# Fitting a nanobody to a partly greasy, partly charged toxin surface

How does a binder cover a greasy patch when charged side chains crowd its edges? That was the problem posed by this site on a Chryseobacterium PemK/MazF family toxin, part of a type II toxin-antitoxin system. Burying hydrocarbon is generally favorable, but stripping water from a charge is costly unless a polar partner takes its place.

Every structure here was predicted, and every outcome was computed from the modelled interface rather than measured.

The target was: MSFKRGQIIYHNFILPDKSESDLHPVIILSNESVTDICEMYVGLMITSSDRYAEDLFTFELEEKMILNNKLNKENRFVRLQLIAYFSCKTAQSDVKGTVKDIYMDLILDTQRERVFNEEI

The starting nanobody was: QVQLVESGGGLVQAGGSLRLSCAASGYTSAIQLMGWYRQAPGKERELVAGILVRSGNTYYADSVKGRFTISRDNAKNTVYLQMNSLKPEDTAVYYCAALVYIRGNKWYWGQGTQVTVSS

The predicted pose of the binder on its target:
């Protein structure tokens, strides 16, 4: 099964200051060519912790932005700098929702501006 | 603070056209997304069309694609929705919306403008 950009799945995510992984929802950013050619995904971590709700690198993911939403309502903060890559072999097949295209574009624009743009 | 003022609604016969306008004022430099939502009686508010301010990329609901066009006049901070080939199903209150970044996401909404399409 192949996941697409905007789909949310659960996957282990290793936190920067921990040697252990925790299971988190992840939004798939990578396109199908990355998956078809490299057999991998690139995604962003979603967290339930509101500790980071107002920091510069958090995008609030609202229920209206997600089609067929099966996420726990508490998982609503996209961590724009917490990028993961992972193998197709380890990815779960259960899709927890799909972020609508306009909001995927907005997330990517925000990430570029806040994480990668030096002129902030 | 961002303030949004819609205009251009009204009564029109099926097959006709209307053009909605939404003027933004206040702290408009932080607006990232502007768009139009609509709400028919007894239904949830739905996204009709949106435009990303930085890239100019547009989005349309399937039900309006090919009939409606969103555009933006950057100099006037005004967004337009050209609605062609109108159907009775398009009858709703249309709301302008803006998403700005201040401390996280902040949504601003207009007061709404009624569009009524008679058969």
């Amino acid at each position: 099964m192949s996941f697409k950009r905007g789909q949310i799945i659960y996957h282990n995510f290793i936190l920067p200051d921990k040697s252990e992984s925790d299971l988190h929802p992840v939004i798939i950013l990578s396109n199908e060519s990355v998956t078809d050619i490299c057999e991998m995904y690139v995604g962003l971590m979603i967290t339930s912790s509101d500790r980071y709700a107002e920091d510069l690198f958090t995008f609030e993911l609202e229920e209206k932005m997600i089609l067929n939403n099966k996420l726990n309502k508490e998982n609503r903060f996209v961590r724009l700098q917490l990028i993961a890559y992972f193998s197709c072999k380890t990815a779960q097949s259960d899709v927890k929702g799909t972020v609508k295209d306009i909001y995927m574009d907005l997330i990517l624009d925000t990430q570029r501006e806040r994480v990668f743009n030096e002129e902030i | 603070q961002v303030q949004l003022v819609e205009s251009g609604g009204g009564l029109v016969q099926a097959g006709g056209s209307l053009r909605l306008s939404c003027a933004a004022s206040g702290y408009t430099s932080a607006i990232q997304l502007m768009g139009w939502y609509r709400q028919a009686p007894g239904k949830e508010r739905e996204l009709v069309a949106g435009i990303l301010v930085r890239s100019g990329n547009t989005y349309y609901a399937d039900s309006v694609k090919g009939r409606f066009t969103i555009s933006r006049d950057n100099a006037k901070n005004t967004v337009y929705l050209q609605m062609n080939s109108l159907k009775p199903e398009d009858t709703a209150v249309y709301y302008c919306a803006a998403l700005v970044y201040i401390r996280g996401n902040k949504w601003y909404w207009g007061q709404g403008t009624q569009v009524t399409v008679s058969s």

Numbering ran sequentially along each chain, with no antibody scheme. All substitutions were in the binder's recognition loops, CDR1 to CDR3.

## 1. Positions 52 and 59

The first variant changed leucine 52 to methionine and tyrosine 59 to valine, both in CDR2. The leucine had rested on the target's helical Asp105 and Leu106, the tyrosine on its Asp101 and Ile102. Against the starting design, predicted binding was judged worse. No reliable pose emerged to explain why.

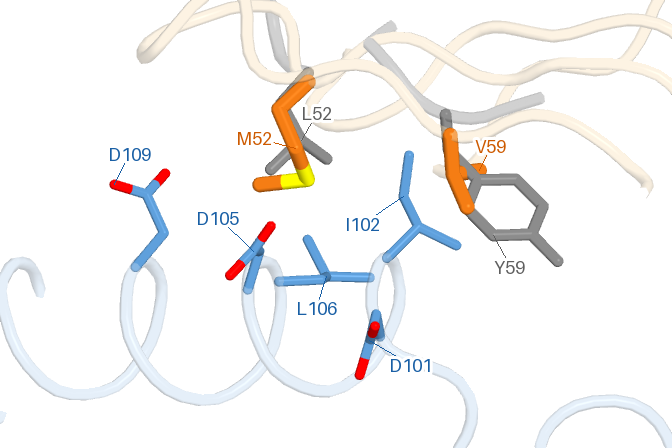
Leucine 52 to methionine and tyrosine 59 to valine, with old side chains gray, new ones orange, and target residues including Ile102 and Asp105 blue. Each close-up shows one of several predicted models, with close polar atoms joined by dashes; the text counts only contacts that most of the models share.

## 2. Positions 54 and 55

Next came arginine 54 to glutamate and serine 55 to aspartate. The arginine had formed a salt bridge with target Glu113, near Arg112, while the serine grazed target Asp109. The pair greatly weakened predicted binding. The pose was uncertain, but two added acids may have been repelled by the target's carboxylates.

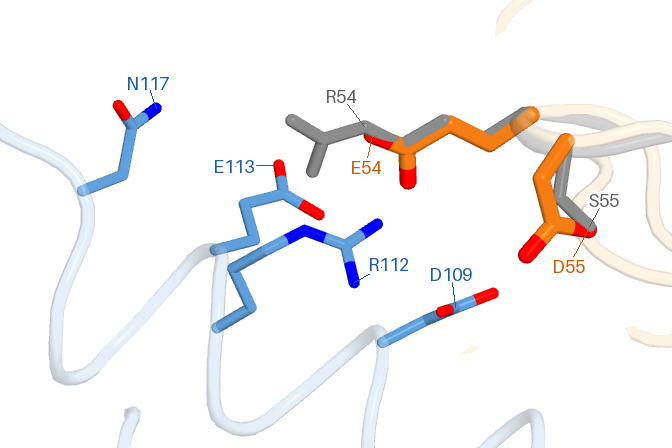
Arginine 54 to glutamate and serine 55 to aspartate, near target Asp109, Arg112 and Glu113.

## 3. Positions 52 and 103

Leucine 52 to phenylalanine, over target Asp105 and Leu106, accompanied arginine 103 to lysine, at a CDR3 salt bridge to target Glu54. This was a loss for predicted binding. Without a dependable pose, the cause stayed open.

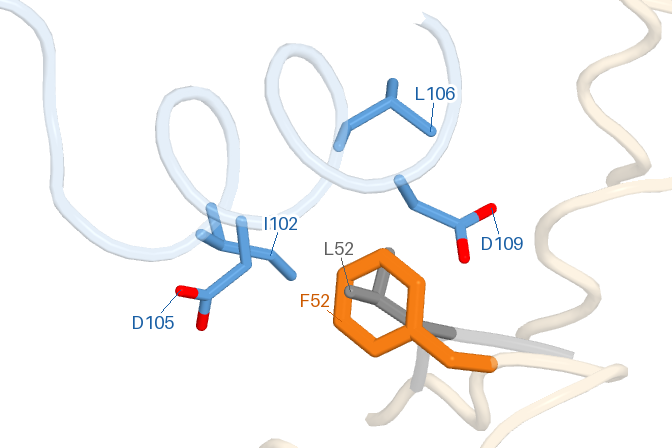
Leucine 52 to phenylalanine, beside target Asp105 and Leu106.

## 4. Positions 32 and 101

This variant combined glutamine 32 to asparagine in CDR1 with tyrosine 101 to tryptophan in CDR3. The originals had touched target Leu106 and Arg114, respectively. The pair was worth a look because it hardly moved predicted binding. Tryptophan added contacts with target Thr58, Phe59 and Thr110, while asparagine only brushed Leu106. A broader footprint brought no clear benefit, and the starting design stayed.

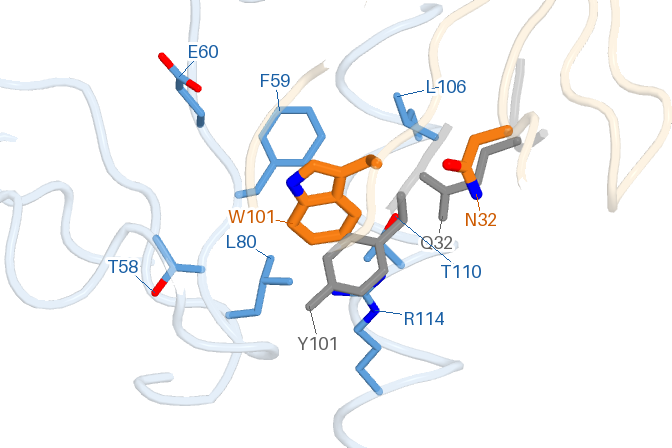
Tyrosine 101 to tryptophan and glutamine 32 to asparagine, with target Phe59, Leu106 and Arg114.

## 5. Position 99

Leucine 99 to asparagine replaced a CDR3 residue that scarcely reached target Leu106. What it did, basically, was boost predicted binding greatly. Asparagine settled against Leu106, as did binder Leu33, and binder Arg54 switched its salt bridge from target Glu113 to Asp109. The smaller, polar side chain perhaps let the loops sit more snugly. This became the best design so far.

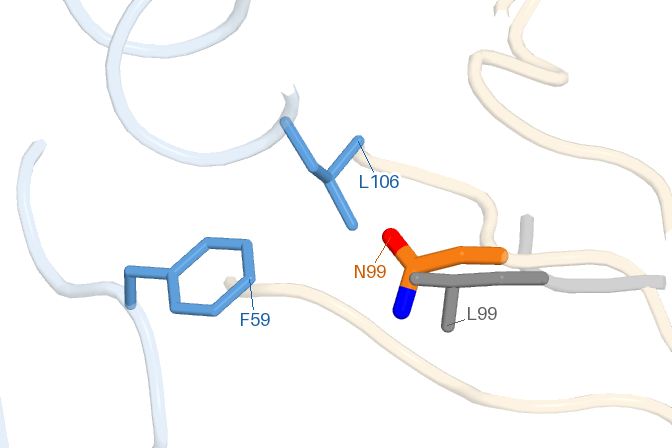
Leucine 99 to asparagine, near target Phe59 and Leu106.

## 6. Position 59

Tyrosine 59 to glycine removed a side chain that by now lay across target Asp101, Ile102 and Asp105, hydrogen-bonding to the last. In the prediction, this form performed far worse than the best design so far. Glycine merely skimmed Ile102, suggesting that the ring, its hydroxyl or both had mattered.

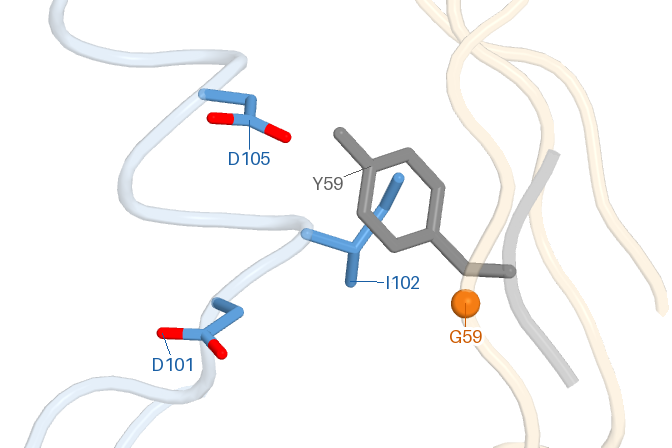
Tyrosine 59 to glycine, facing target Asp101, Ile102 and Asp105.

## 7. Positions 52 and 107

Leucine 52 to phenylalanine returned with tryptophan 107 to tyrosine. The leucine had touched target Asp105 and Leu106, and the CDR3 tryptophan had covered target Lys64, Met65 and Tyr103. Computed binding was judged far worse than for the best design so far. No trustworthy pose resulted, and neither substitution could be blamed alone.

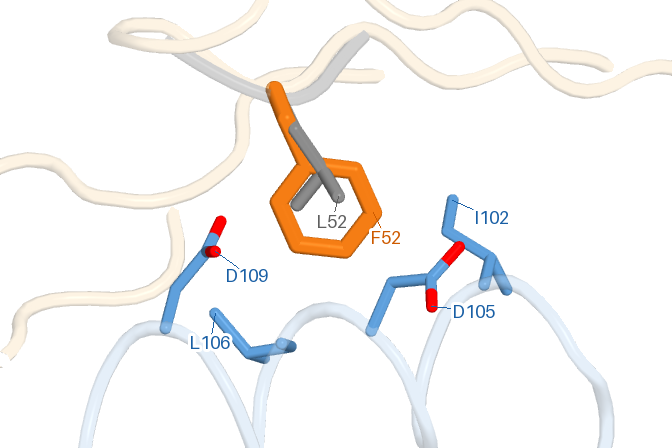
Leucine 52 to phenylalanine, laid onto the earlier pose near target Asp105 and Leu106.

## 8. Position 52

Leucine 52 to arginine altered that same contact with target Asp105 and Leu106, this time alone. It sharply weakened predicted binding. The binder could not be placed with confidence; despite the nearby acid, a long, charged side chain probably fitted poorly there.

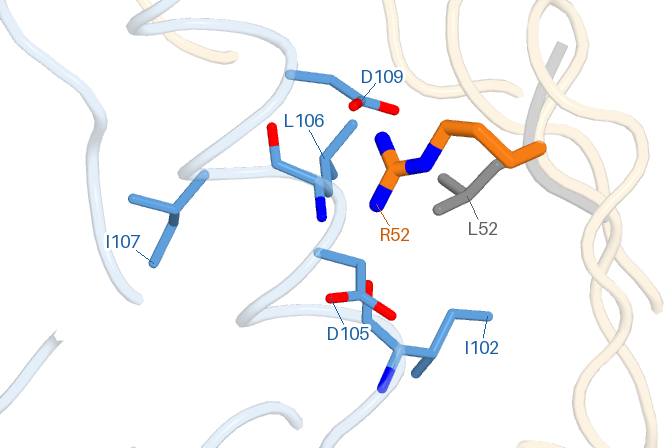
Leucine 52 to arginine, laid onto the earlier pose near target Asp105, Leu106 and Asp109.

## 9. Position 50

Glycine 50 to serine added a small side chain where CDR2 just reached target Ile102. This was a large loss for predicted binding. The pose was unresolved, but there may have been no room for a side chain.

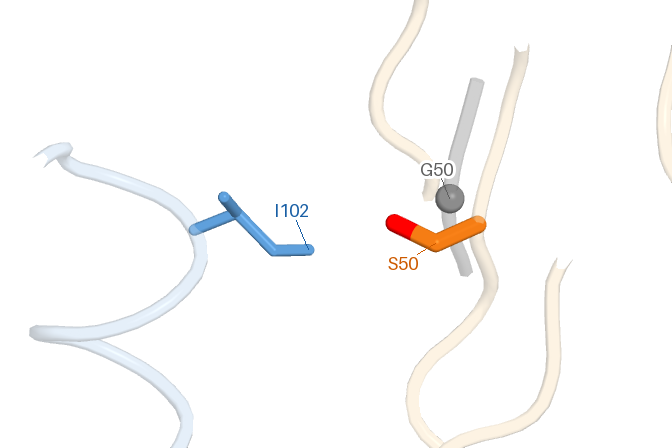
Glycine 50 to serine, beside target Ile102.

## 10. Positions 52 and 103

Here leucine 52 to phenylalanine joined arginine 103 to isoleucine. The leucine had met target Asp105 and Leu106, while the arginine skirted target Ala53 through Leu56. The variant merited a look because it severely impaired predicted binding, even though phenylalanine also reached target Ile102 and Asp109. Isoleucine only grazed target Glu54, and binder Arg54 stopped leaning on Asp109. The ring may have crowded its neighbor, though its effect was not isolated.

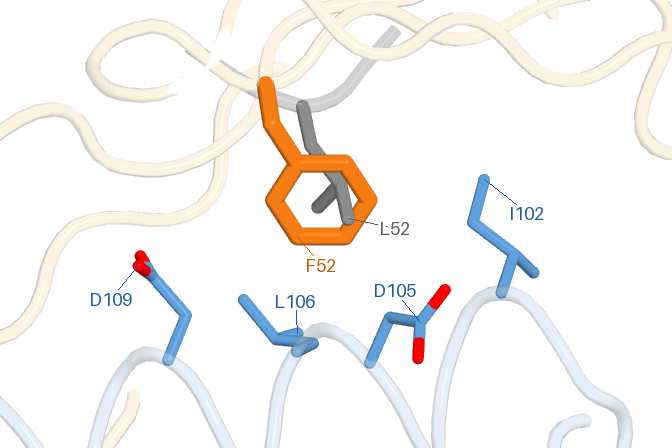
Leucine 52 to phenylalanine, among target Ile102, Asp105, Leu106 and Asp109.

## 11. Positions 57 and 101

Asparagine 57 to lysine came with tyrosine 101 to leucine. The CDR2 asparagine had no steady partner, whereas the tyrosine touched target Leu56, Thr58, Phe59, Thr110 and Arg114. What the pair did was boost predicted binding. Lysine formed a salt bridge with target Asp105, and leucine lay against target Glu113 and Arg114. Either the charge pairing or the smaller side chain could have helped, and both were carried forward.

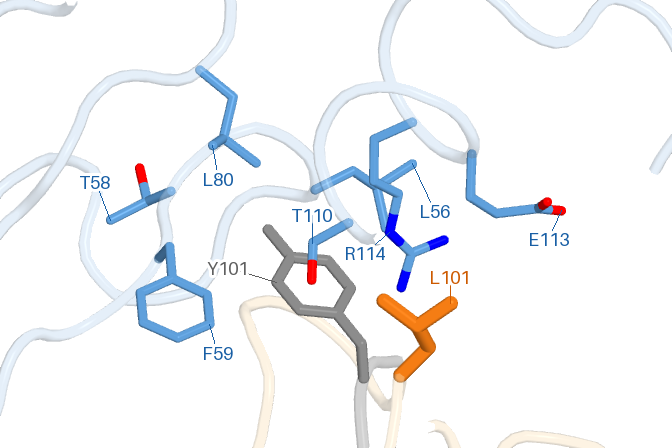
Tyrosine 101 to leucine, near target Thr58, Glu113 and Arg114.

## 12. Positions 52 and 54

Leucine 52 to arginine was paired with arginine 54 to glutamine. The leucine had contacted target Asp105 and Leu106, and the old arginine target Asp109. This form was predicted to perform far worse than the best design so far. No credible pose appeared, echoing the result for binder Arg52 alone.

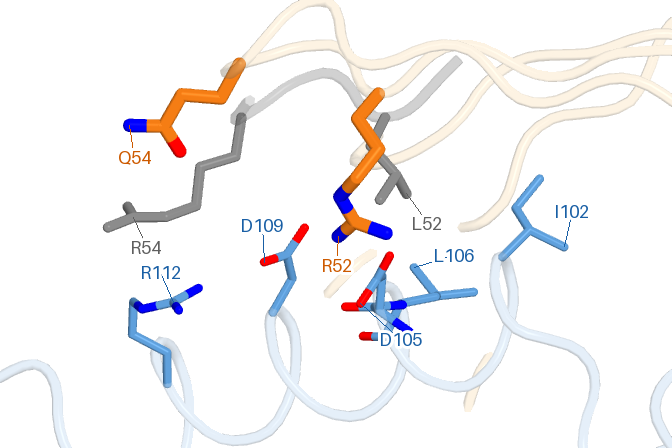
Leucine 52 to arginine and arginine 54 to glutamine, laid onto the earlier pose near target Leu106 and Asp109.

## 13. Position 59

Tyrosine 59 to tryptophan enlarged the ring spanning target Asp101, Ile102 and Asp105. Compared with the best design so far, modelled binding was judged far worse. Tryptophan kept only the Ile102 contact. Like glycine, it lost the hydrogen bond to Asp105, suggesting that tyrosine's shape and hydroxyl counted for more than bulk.

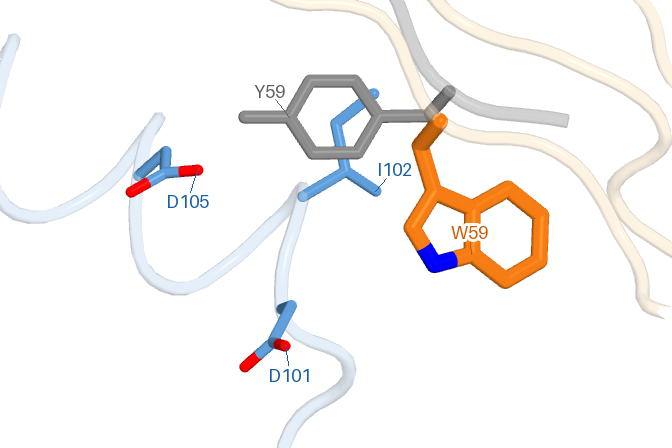
Tyrosine 59 to tryptophan, facing target Asp101, Ile102 and Asp105.

## 14. Positions 101 and 104

Within CDR3, leucine 101 to phenylalanine accompanied glycine 104 to phenylalanine. The leucine had rested against target Glu113 and Arg114, and the glycine had brushed target Asp55 and Thr58. Together the substitutions weakened predicted binding. Binder Phe101 kept the same partners and Phe104 met target Glu54, so the contacts offered no clear explanation.

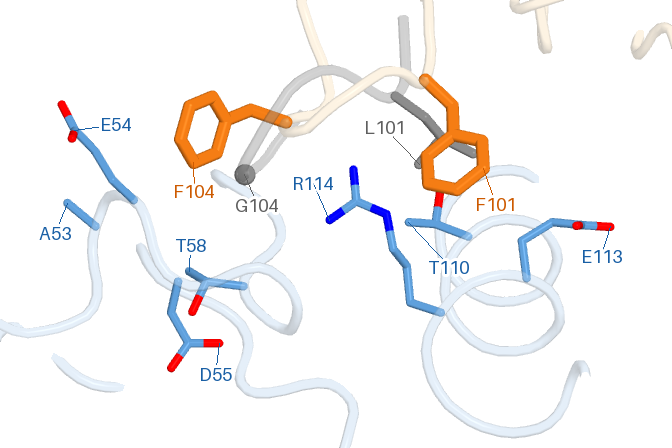
Leucine 101 and glycine 104 each to phenylalanine, near target Glu54, Glu113 and Arg114.

## 15. Positions 52 and 104

Leucine 52 to isoleucine, over target Asp105 and Leu106, came with glycine 104 to lysine, near target Asp55 and Thr58. This was a gain for predicted binding. Isoleucine kept its partners and added target Ile102. Lysine lay along target Glu54 and hydrogen-bonded to the backbone of Ala53, Asp55 and Thr58. Closer hydrophobic fit, new polar anchoring or both could have contributed, and both substitutions were kept.

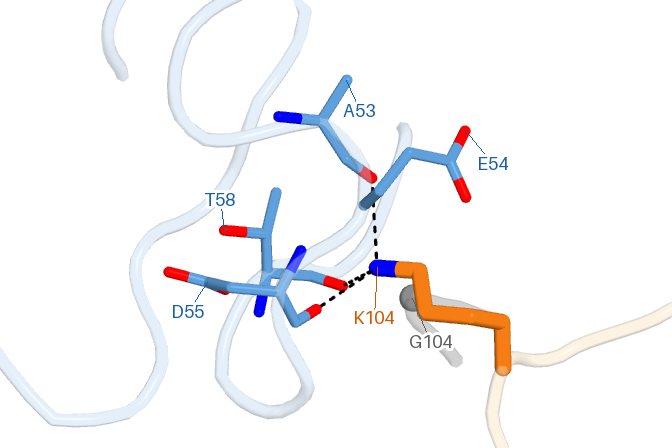
Glycine 104 to lysine, with target Ala53, Glu54, Asp55 and Thr58.

## 16. Positions 50 and 101

Glycine 50 to glutamine was combined with leucine 101 to tyrosine. The glycine had lightly touched target Ile102, while the leucine met target Thr110, Glu113 and Arg114. The pair was notable because it badly impaired predicted binding. The pose was unreliable, but crowding at position 50 would also fit the serine result.

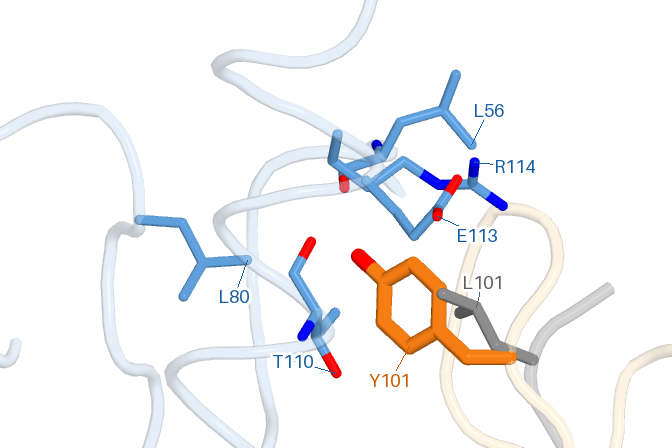
Leucine 101 to tyrosine, laid onto the earlier pose near target Thr110, Glu113 and Arg114.

## 17. Positions 59 and 101

Tyrosine 59 to tryptophan returned alongside leucine 101 to proline. The tyrosine had hydrogen-bonded to target Asp105, and the leucine had touched target Thr110, Glu113 and Arg114. Basically, this reduced predicted binding greatly. Tryptophan again held only target Ile102, while proline met target Phe59, Leu106 and Thr110. Losing the tyrosine may have been enough, leaving proline's share unknown.

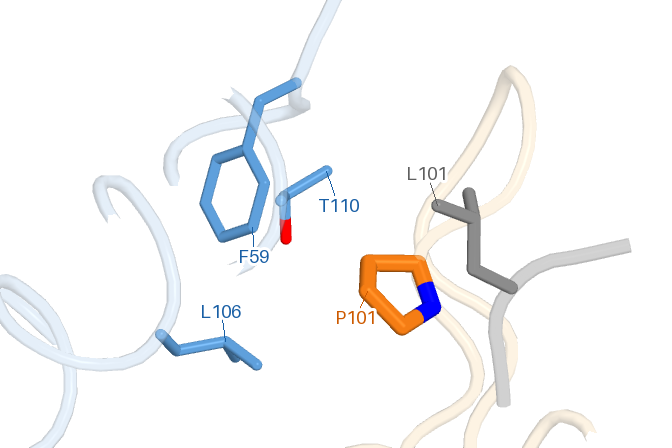
Leucine 101 to proline, with the old binder laid onto the new pose near target Phe59, Leu106 and Thr110.

## What this target wanted

The best design overall was variant 15, with a confidently modelled interface and far better predicted binding than the start. It carried leucine 52 to isoleucine, asparagine 57 to lysine, leucine 99 to asparagine, tyrosine 101 to leucine and glycine 104 to lysine.

Its sequence was: QVQLVESGGGLVQAGGSLRLSCAASGYTSAIQLMGWYRQAPGKERELVAGIIVRSGKTYYADSVKGRFTISRDNAKNTVYLQMNSLKPEDTAVYYCAANVLIRKNKWYWGQGTQVTVSS

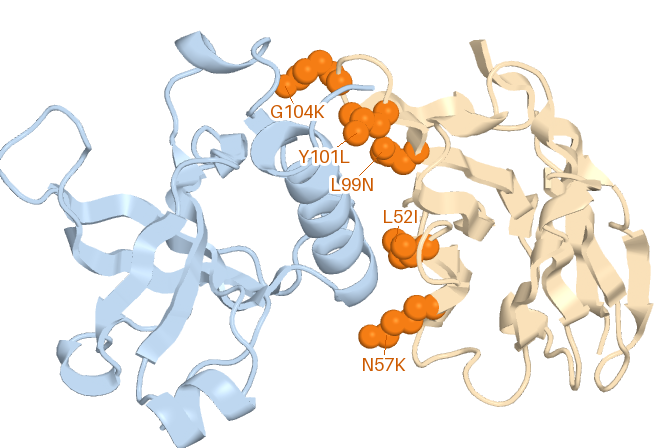
The final complex, with the target pale blue, the binder pale orange and the substituted side chains as orange spheres.

The predictions favored covering target Ile102, Tyr103 and Leu106 with the binder's aliphatic Leu33 and Ile52 and aromatic Tyr37 and Trp107. Single substitutions made the clearest case for a compact asparagine at binder position 99, glycine at 50, and tyrosine at 59, hydrogen-bonded to target Asp105.

Around that core, they favored a binder with Arg54 near target Asp109, Leu101 against target Glu113 and Arg114, and Lys104 reaching the target's backbone. These preferences rested on paired substitutions, as did that for binder Lys57, whose salt bridge was not among the final contacts.

The predictions argued against adding a side chain at binder position 50, replacing Tyr59, or placing arginine at 52. Less certainly, because these were tried only in pairs, they also disfavored methionine or phenylalanine at 52 and acids at 54 and 55.